User: What is the target, and where does the binder sit on it? These are the starting sequences.

Target: MSNARDVTAETFDTEVLQSSKPVVVDFWADWCRPCLAFAPILDQLASDHSDKINLVKVDTEAEPQLAAKYGIMALPTLKVFVNGEVVNSLSGLRSKAALETELAGILS

Starting antibody Fv: VH: EVQLLESGGGLVQPGGSLRLSCAASGFTPNIYSDSWVRQAPGKGLEWVSAIFQRGGSTYYADSVKGRFTISRDNSKNTLYLQMNSLRDEDTAVYYCAKEYIYDGYFALGDWGQGTLVTVSS VL: DIQMTQSPSSLSASVGDRVTITCQASQDIYKFLNWYQQRPGKAPKLLIFEASKLHTGVPSRFSGSGSGTDFTFTISSLQPEDIATYYCQQFPGATLTFGQGTKLEIK

Modelled complex:
């Protein structure tokens, strides 16, 4: 699975909303096979752009209220937070290159 | 080598209950989930239920939700399907199957021989 | 739930023929589609996983292709032992769905 830090409802404010860097939040579940395939792609993205973004993950089975709060309707879903606000939402498996294009505003 | 053996099928009246078992022999690392899949006579395959190895989360097809319960006893290496409120349309051969996670591989890779459940008055 | 439409429902072909079976998903499932073979009276057997990858020991005459919603399964040169029903199966989420099956017979 991903090497990203697990975030819960108890840690979300500190790890995501109060972060000084953009945070890419990976909403996932263990039954979601595209989520498992996405994890190494996200790890590589975070490694290559570690000076620009933080990557964390939220297990939607363990944190259903958090998933509901952010309108998670399909998995995998990425929510990108800047200064405590969602600035991008990406649904579905995609390549690292596609992610870099879609997130260029925070990676450049 | 993994072998799966279903048991517990039989004839039952509508509204009745049965409990199916699937005994696994052999050690299998990298199991992602266990499933029950059924096949009505002369018909296609219908997935029924799964239980995931991590965390033990359970999922059901809409046709059986609320009536069937999947469970697993790790000490006996046995998968179960408790079937309640059985209906004529539940008549089928019931297979158990194991889904594996290997590099680039998610599939029901091992199947049992099946056990017949007949629901009729 | 994701609906799977498999075509044709049955076919007859001669030994050596090229056989093509299609499967269409009601929504985008990426490459999360498997193909299974079920010989008469037997349990299903995995042939192809993730749309196009051959399972170990499966003869090279079997192949699969596609992504998104449209998938194809091909037997390049039909053999007598290929008499079976073939099923596609989607698996990206928590639930799984099989196509209705394609019964293949030899003329």
């Amino acid at each position: 699975m991903s090497n990203a830090r697990d975030v819960t409802a108890e840690t979300f404010d500190t790890e995501v909303l109060q972060s000084s860097k953009p945070v890419v939040v990976d909403f996932w579940a263990d039954w979601c096979r595209p989520c498992l395939a996405f994890a190494p792609i996200l790890d590589q993205l975070a490694s290559d752009h570690s000076d620009k973004i933080n990557l964390v993950k939220v297990d939607t089975e363990a944190e259903p209220q958090l998933a509901a709060k952010y309108g998670i309707m399909a998995l995998p879903t990425l929510k990108v937070f800047v200064n405590g606000e969602v600035v991008n939402s990406l649904s579905g498996l995609r390549s690292k290159a596609a992610l870099e294009t879609e997130l260029a505003g925070i990676l450049s | 080598e993994v072998q799966l053996l279903e048991s517990g099928g039989g004839l039952v009246q509508p509204g009745g209950s049965l409990r199916l078992s699937c005994a696994a022999s052999g050690f299998t690392p990298n199991i992602y989930s266990d499933s029950w899949v059924r096949q009505a006579p002369g018909k296609g395959l219908e997935w029924v239920s799964a239980i995931f190895q991590r965390g033990g989360s359970t999922y059901y097809a809409d046709s059986v939700k609320g009536r069937f319960t999947i469970s697993r006893d790790n000490s006996k290496n046995t998968l179960y399907l408790q079937m309640n409120s059985l209906r004529d349309e539940d008549t089928a051969v019931y297979y158990c199957a194991k889904e594996y996670i290997y590099d680039g591989y998610f599939a029901l890779g091992d199947w049992g021989q099946g056990t017949l459940v007949t629901v009729s008055s | 739930d994701i609906q799977m439409t498999q075509s044709p429902s049955s076919l007859s072909a001669s030994v050596g023929d090229r056989v093509t079976i299609t499967c269409q998903a009601s929504q985008d499932i990426y490459k999360f589609l498997n193909w299974y073979q079920q010989r008469p009276g037997k349990a299903p057997k995995l042939l192809i996983f993730e749309a196009s990858k051959l399972h170990t020991g499966v003869p090279s005459r079997f192949s699969g292709s596609g992504s998104g919603t449209d998938f194809t399964f091909t037997i390049s040169s039909l053999q007598p032992e290929d008499i079976a029903t073939y099923y596609c199966q989607q698996f990206p989420g928590a639930t799984l769905t099989f196509g209705q099956g394609t019964k293949l017979e030899i003329k």

Advisor: The target is thioredoxin from Actinomycetes, a small protein that reduces disulfides. The Fv sits over the target loop carrying Asp30 and Trp31, the adjoining helix with Arg33, Pro34, Leu36 and Ala37, and Leu93 in another loop. All structures here are computer models, and the effects on binding are predicted from them, not measured.

Binder residues are marked HC for heavy chain or LC for light chain, and numbering runs sequentially along each chain.

User: What does HC p.Tyr32Arg do?

Advisor: HC Tyr32, in CDR-H1, hydrogen-bonds to the backbone of target Asp30 and rests against target Arg33 and Leu36. The mutation is predicted to weaken binding greatly, so the starting design remains the template, the best design so far. The arginine cannot be placed reliably. A positive charge beside target Arg33 is a plausible problem.

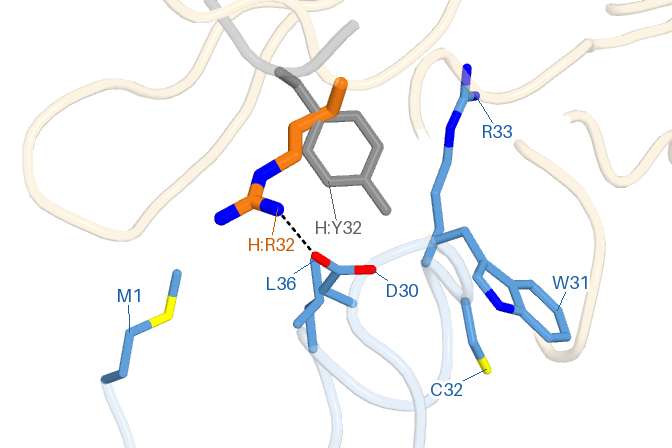
HC p.Tyr32Arg is shown with the old side chain in gray, the new one in orange, and target residues including Asp30, Arg33 and Leu36 in blue. Only one of the repeated predictions is pictured each time, with dashes for its possible hydrogen bonds; only those that persist from model to model count as bonds in the text.

User: What about HC p.Ile31Val together with HC p.Ser57Arg?

Advisor: Neither HC Ile31 in CDR-H1 nor HC Ser57 in CDR-H2 has a consistent contact with the target. The pair is computed to be favorable, and this variant becomes the template.

HC Val31 still has no stable partner, while HC Arg57 forms salt bridges with target Asp30 and Asp59 and lies against target Glu61. The backbone of LC Gly93 loses its hydrogen bond to target Arg33. Matching an acidic patch with a long, basic side chain could explain the gain, but neither mutation is tested alone.

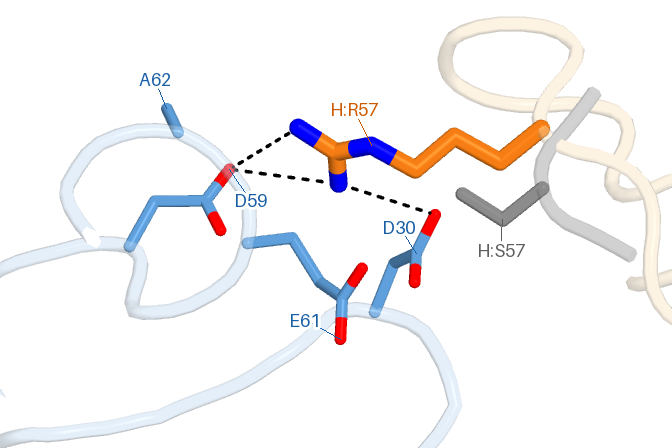
HC p.Ser57Arg is shown with target Asp30, Asp59, Glu61 and Ala62.

User: How does HC p.Pro29Ile fare?

Advisor: HC Pro29, in CDR-H1, makes no lasting target contact. Replacing it is predicted to weaken binding, and the template keeps proline. Isoleucine does not engage the target either, and LC Tyr30 loses a hydrogen bond to the backbone of target Leu93. Local contacts do not explain the result, though proline may help shape the loop.

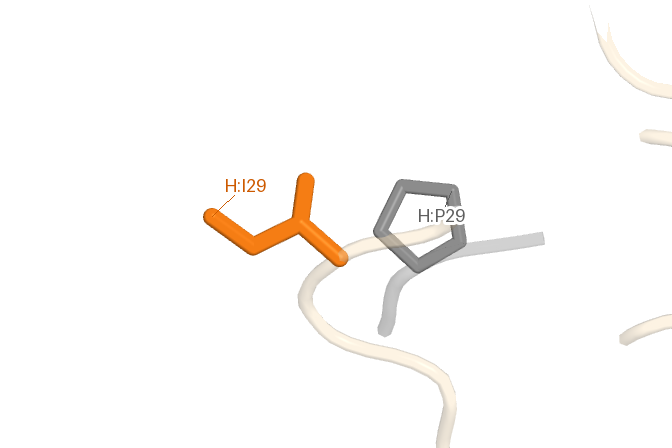
HC p.Pro29Ile is shown with no target residue near enough to draw.

User: And LC p.Phe91Tyr?

Advisor: LC Phe91, in CDR-L3, lies against target Arg33. Adding the hydroxyl is computed to be strongly unfavorable, so the variant is dropped. Tyrosine still meets target Arg33, and HC Arg57 even gains a salt bridge with target Glu61. The contacts leave the penalty unexplained, but a larger, more polar ring may fit poorly here.

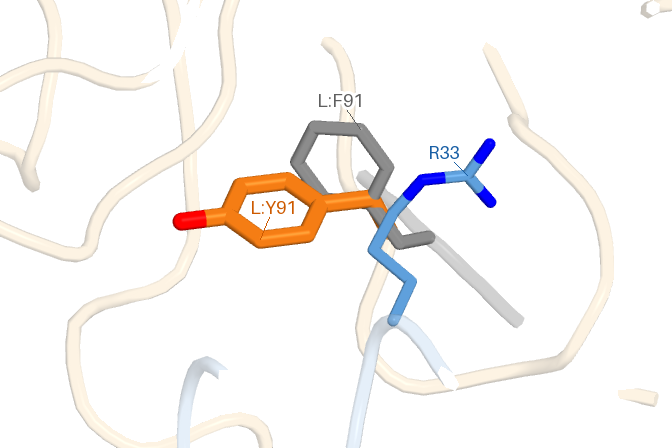
LC p.Phe91Tyr is shown beside target Arg33, with the old binder laid onto the new pose.

User: What does HC p.Tyr32Arg do on the current template?

Advisor: HC Tyr32 still bonds to the backbone of target Asp30 and contacts target Arg33 and Leu36. Once more, arginine is predicted to weaken binding sharply and is not kept. It again has no dependable placement, consistent with repulsion from target Arg33.

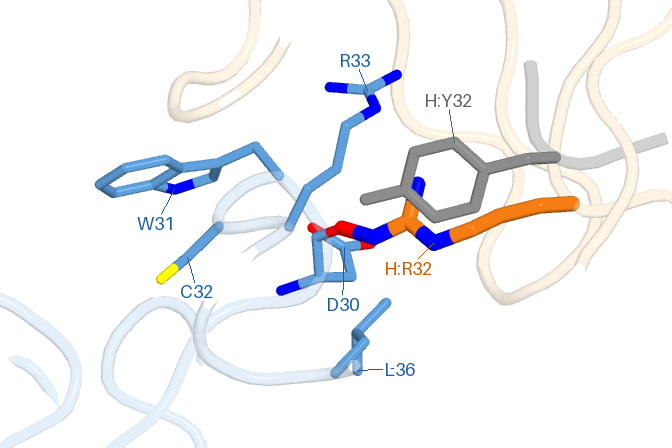
HC p.Tyr32Arg appears with target Asp30, Trp31, Cys32, Arg33 and Leu36.

User: And HC p.Tyr32Val?

Advisor: This removes the same tyrosine from target Asp30, Arg33 and Leu36. The change is computed to be highly unfavorable, and the template stands. Valine only grazes target Leu36, and LC Tyr30 loses its bond to the backbone of target Leu93. Valine may be too short to replace the ring's contacts, which seem to matter in this template.

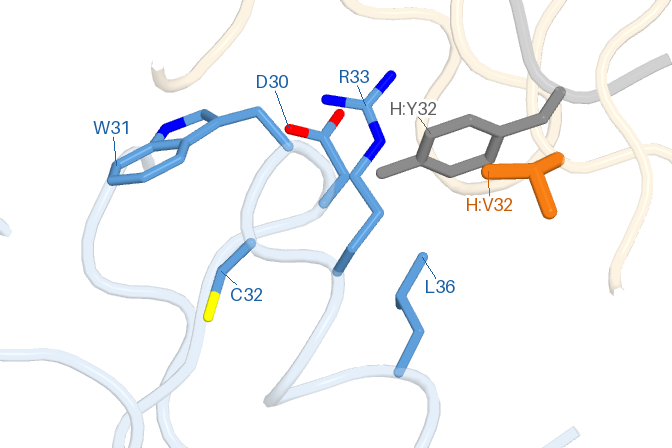
HC p.Tyr32Val is shown near target Asp30, Arg33 and Leu36.

User: What happens with LC p.Pro92Lys?

Advisor: In the current template, LC Pro92 of CDR-L3 has no persistent target contact. Lysine is predicted to strengthen binding and is carried forward. It settles against target Pro34, while LC Leu96 gains contact with target Arg33. No new salt bridge appears, so the benefit may come from lysine's hydrocarbon stretch or from a loop freed of proline's constraint.

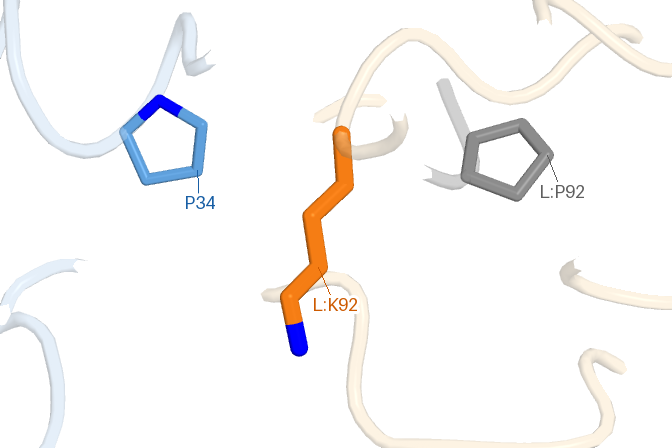
LC p.Pro92Lys is shown beside target Pro34, with the old binder laid onto the new pose.

User: How about HC p.Tyr32Asp?

Advisor: HC Tyr32 has its usual bond to the backbone of target Asp30 and its contacts with target Arg33 and Leu36. Aspartate is computed to be very unfavorable and is discarded.

It only brushes target Asp30 and Leu36, forming no salt bridge with target Arg33. LC Phe32 gains contact with target Ala37 and Leu93, but LC Tyr30 loses its bond to the latter's backbone. A short, charged side chain probably suits neither the acidic nor the hydrophobic neighbor.

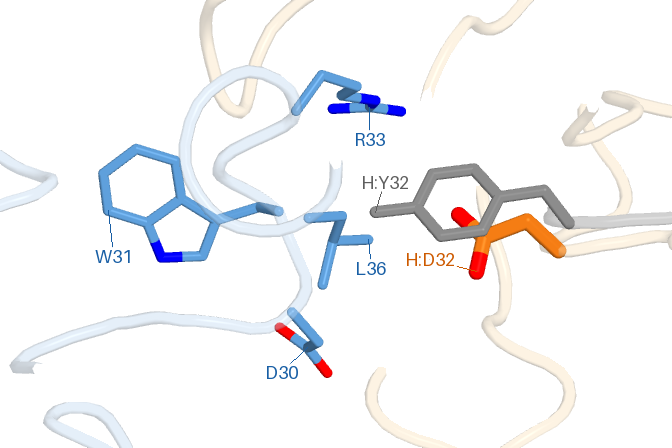
HC p.Tyr32Asp appears with target Asp30, Trp31, Arg33 and Leu36.

User: What does LC p.Phe32Ala do?

Advisor: LC Phe32, in CDR-L1, sits against target Arg33 and Pro34. Trimming it is predicted to weaken binding severely, so phenylalanine stays. The alanine's position is uncertain in the model. The ring likely supplies a broad surface against the target helix that a methyl group cannot match.

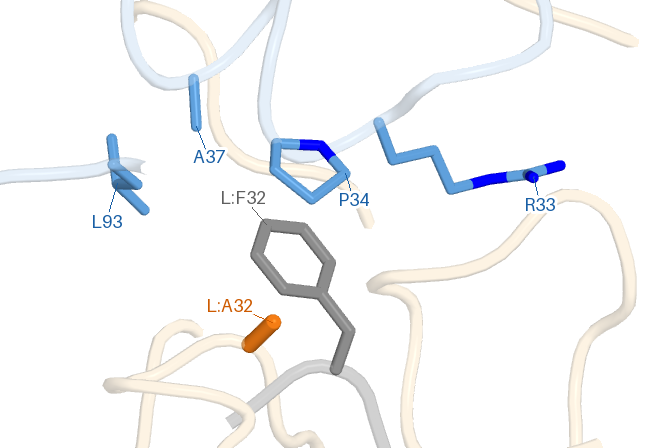
LC p.Phe32Ala is shown with target Arg33, Pro34, Ala37 and Leu93.

User: And LC p.Phe91Val?

Advisor: The ring of LC Phe91 contacts target Arg33. Valine is computed to be favorable and enters the template. It keeps that contact, and LC Phe32 now also reaches target Ala37 and Leu93. A smaller nonpolar residue may let the neighboring ring settle closer, which would also fit the poor result with tyrosine.

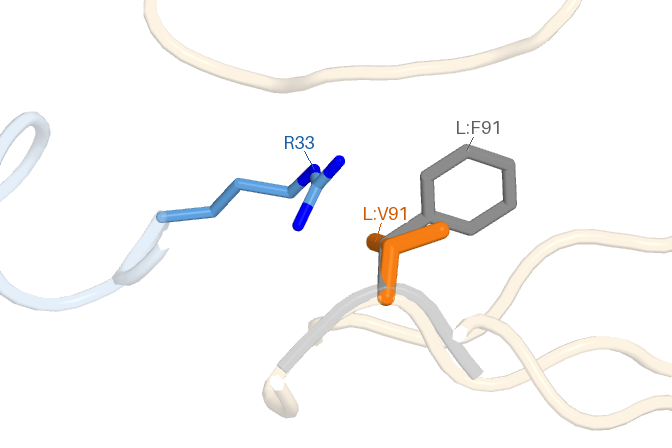
LC p.Phe91Val is shown next to target Arg33.

User: What comes of HC p.Phe52Val?

Advisor: HC Phe52, in CDR-H2, leans on target Asp30 and Trp31. Predicted binding is about the same, and the template is retained. Valine only skims target Asp30. Contacts from HC Tyr32 to target Arg33 and from HC Tyr59 to target Glu61 disappear, as does a backbone hydrogen bond from LC Gly93 to target Arg33, which this template had regained. Why these losses cost so little is unclear.

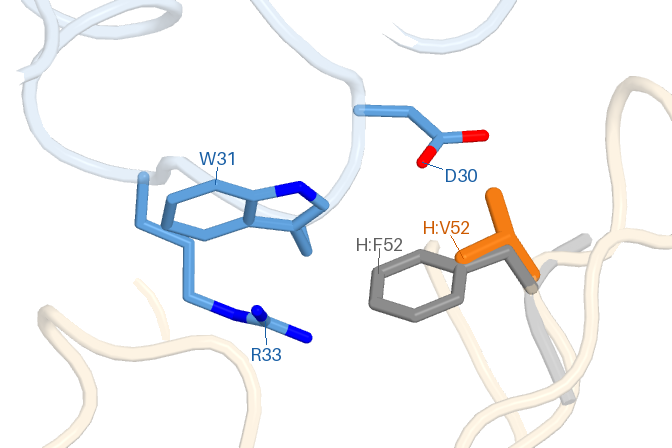
HC p.Phe52Val appears with target Asp30, Trp31 and Arg33.

User: How does HC p.Tyr32Val fare on this template?

Advisor: HC Tyr32 still bonds to the backbone of target Asp30 and touches target Arg33 and Leu36. This time the mutation is computed to be roughly neutral, and the template is unchanged.

Valine has no regular target contact, and target Arg33 gains HC Phe52 as a neighbor while losing LC Val91. The template has acquired LC Lys92 and LC Val91 since the earlier attempt, so together they may reduce its reliance on the tyrosine.

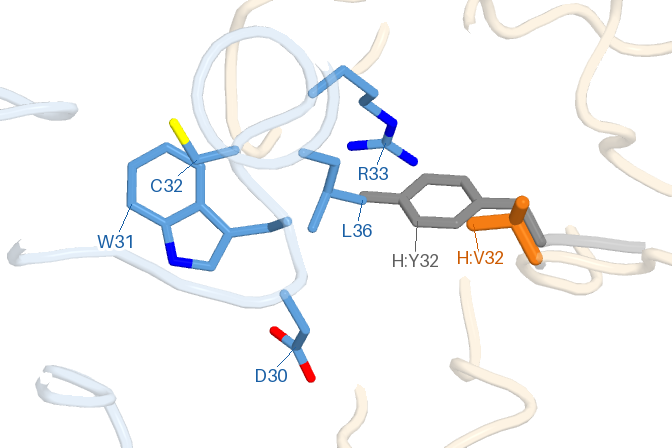
HC p.Tyr32Val is drawn with target Asp30, Trp31, Cys32, Arg33 and Leu36.

User: What about LC p.Gly93Pro?

Advisor: LC Gly93, in CDR-L3, hydrogen-bonds through its backbone to target Arg33. Proline is predicted to weaken binding greatly, so glycine remains.

That bond survives, and the LC Val91 backbone also bonds to target Arg33. HC Arg54 meets target Trp28, and HC Arg57 gains a salt bridge with target Glu61. However, HC Tyr59 loses its hydrogen bond to target Asp30 and its packing against target Asp30 and Glu61. A stiffer loop may shift the whole interface at a cost the new contacts cannot repay.

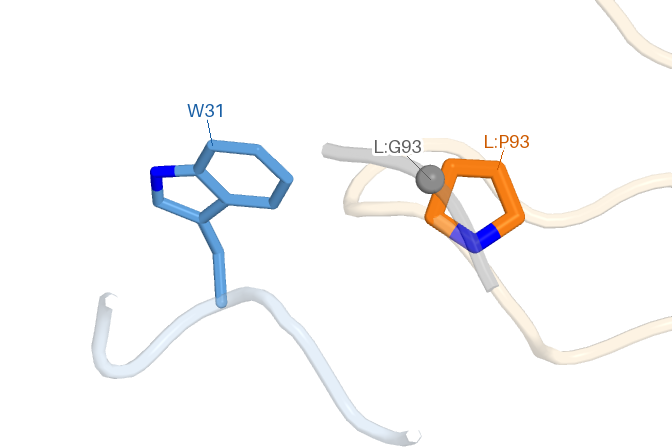
LC p.Gly93Pro is shown near target Trp31.

User: And LC p.Lys92Arg?

Advisor: LC Lys92 rests on target Pro34. The swap is predicted to leave binding essentially unchanged, and lysine stays. Arginine preserves the contact and adds a hydrogen bond to the backbone of target Leu75. That bond may do little more than replace one with water.

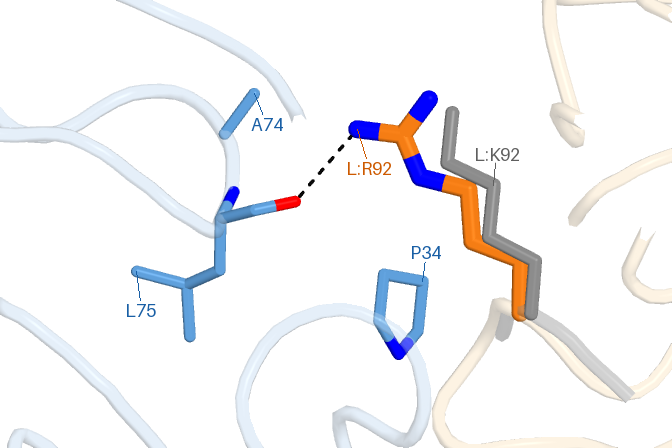
LC p.Lys92Arg appears with target Pro34, Ala74 and Leu75.

User: What does HC p.Tyr32Leu do?

Advisor: HC Tyr32 bonds to the backbone of target Asp30 and lies along target Arg33 and Leu36. Leucine is predicted to strengthen binding, making this variant the template. It gives up the hydrogen bond but still contacts target Arg33 and Leu36. This suggests that nonpolar bulk with enough reach, which valine lacks, matters more here than the hydroxyl.

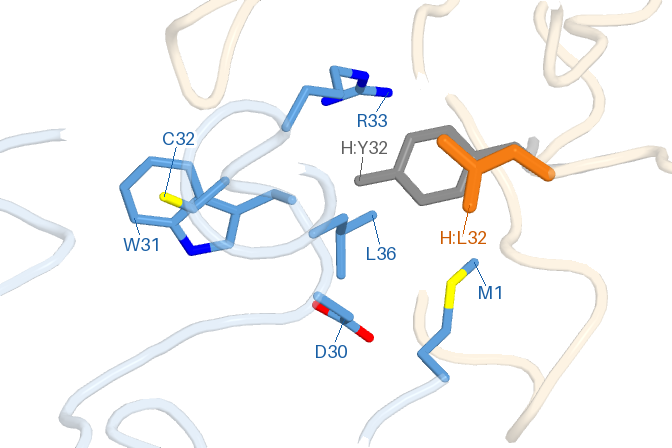
HC p.Tyr32Leu is shown with target residues including Asp30, Arg33 and Leu36.

User: Which design is best overall?

Advisor: It is the variant combining HC p.Ile31Val, HC p.Tyr32Leu, HC p.Ser57Arg, LC p.Phe91Val and LC p.Pro92Lys. Together these are predicted to strengthen binding greatly over the start, and the interface is modelled with confidence.

Final design: VH: EVQLLESGGGLVQPGGSLRLSCAASGFTPNVLSDSWVRQAPGKGLEWVSAIFQRGGRTYYADSVKGRFTISRDNSKNTLYLQMNSLRDEDTAVYYCAKEYIYDGYFALGDWGQGTLVTVSS VL: DIQMTQSPSSLSASVGDRVTITCQASQDIYKFLNWYQQRPGKAPKLLIFEASKLHTGVPSRFSGSGSGTDFTFTISSLQPEDIATYYCQQVKGATLTFGQGTKLEIK

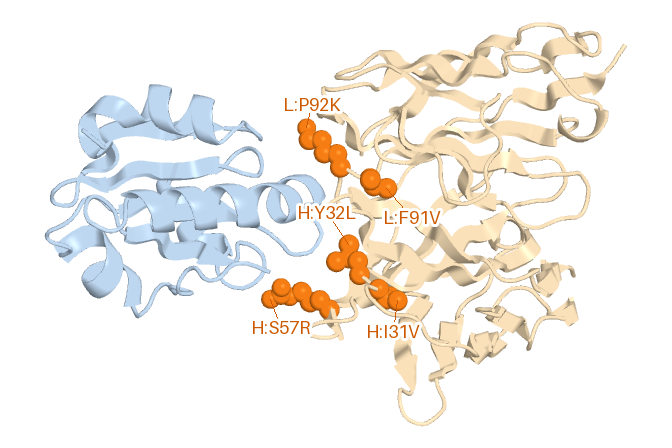
The whole final complex is shown with the target in pale blue, the binder in pale orange, and side chains that differ from the start as orange spheres.

User: So what does this target want from a binder?

Advisor: The predictions favor surrounding target Arg33 with nonpolar side chains, alongside a salt bridge from HC Glu99. That means leucine at HC 32, an aromatic ring at LC 32 and compact valine at LC 91. HC Phe106 and LC Leu96 also line this site, though they, like HC Glu99, are never varied.

At the target's acidic patch, the favored design has HC Arg57, introduced together with HC Val31, and HC Tyr59. Lysine or arginine at LC 92 suits target Pro34, while HC 52 tolerates phenylalanine or valine.

The predictions disfavor either charge at HC 32, tyrosine at LC 91, alanine at LC 32, proline at LC 93 and isoleucine in place of HC Pro29. Valine at HC 32 is costly or neutral depending on the template, so each mutation is best judged in the design that will carry it.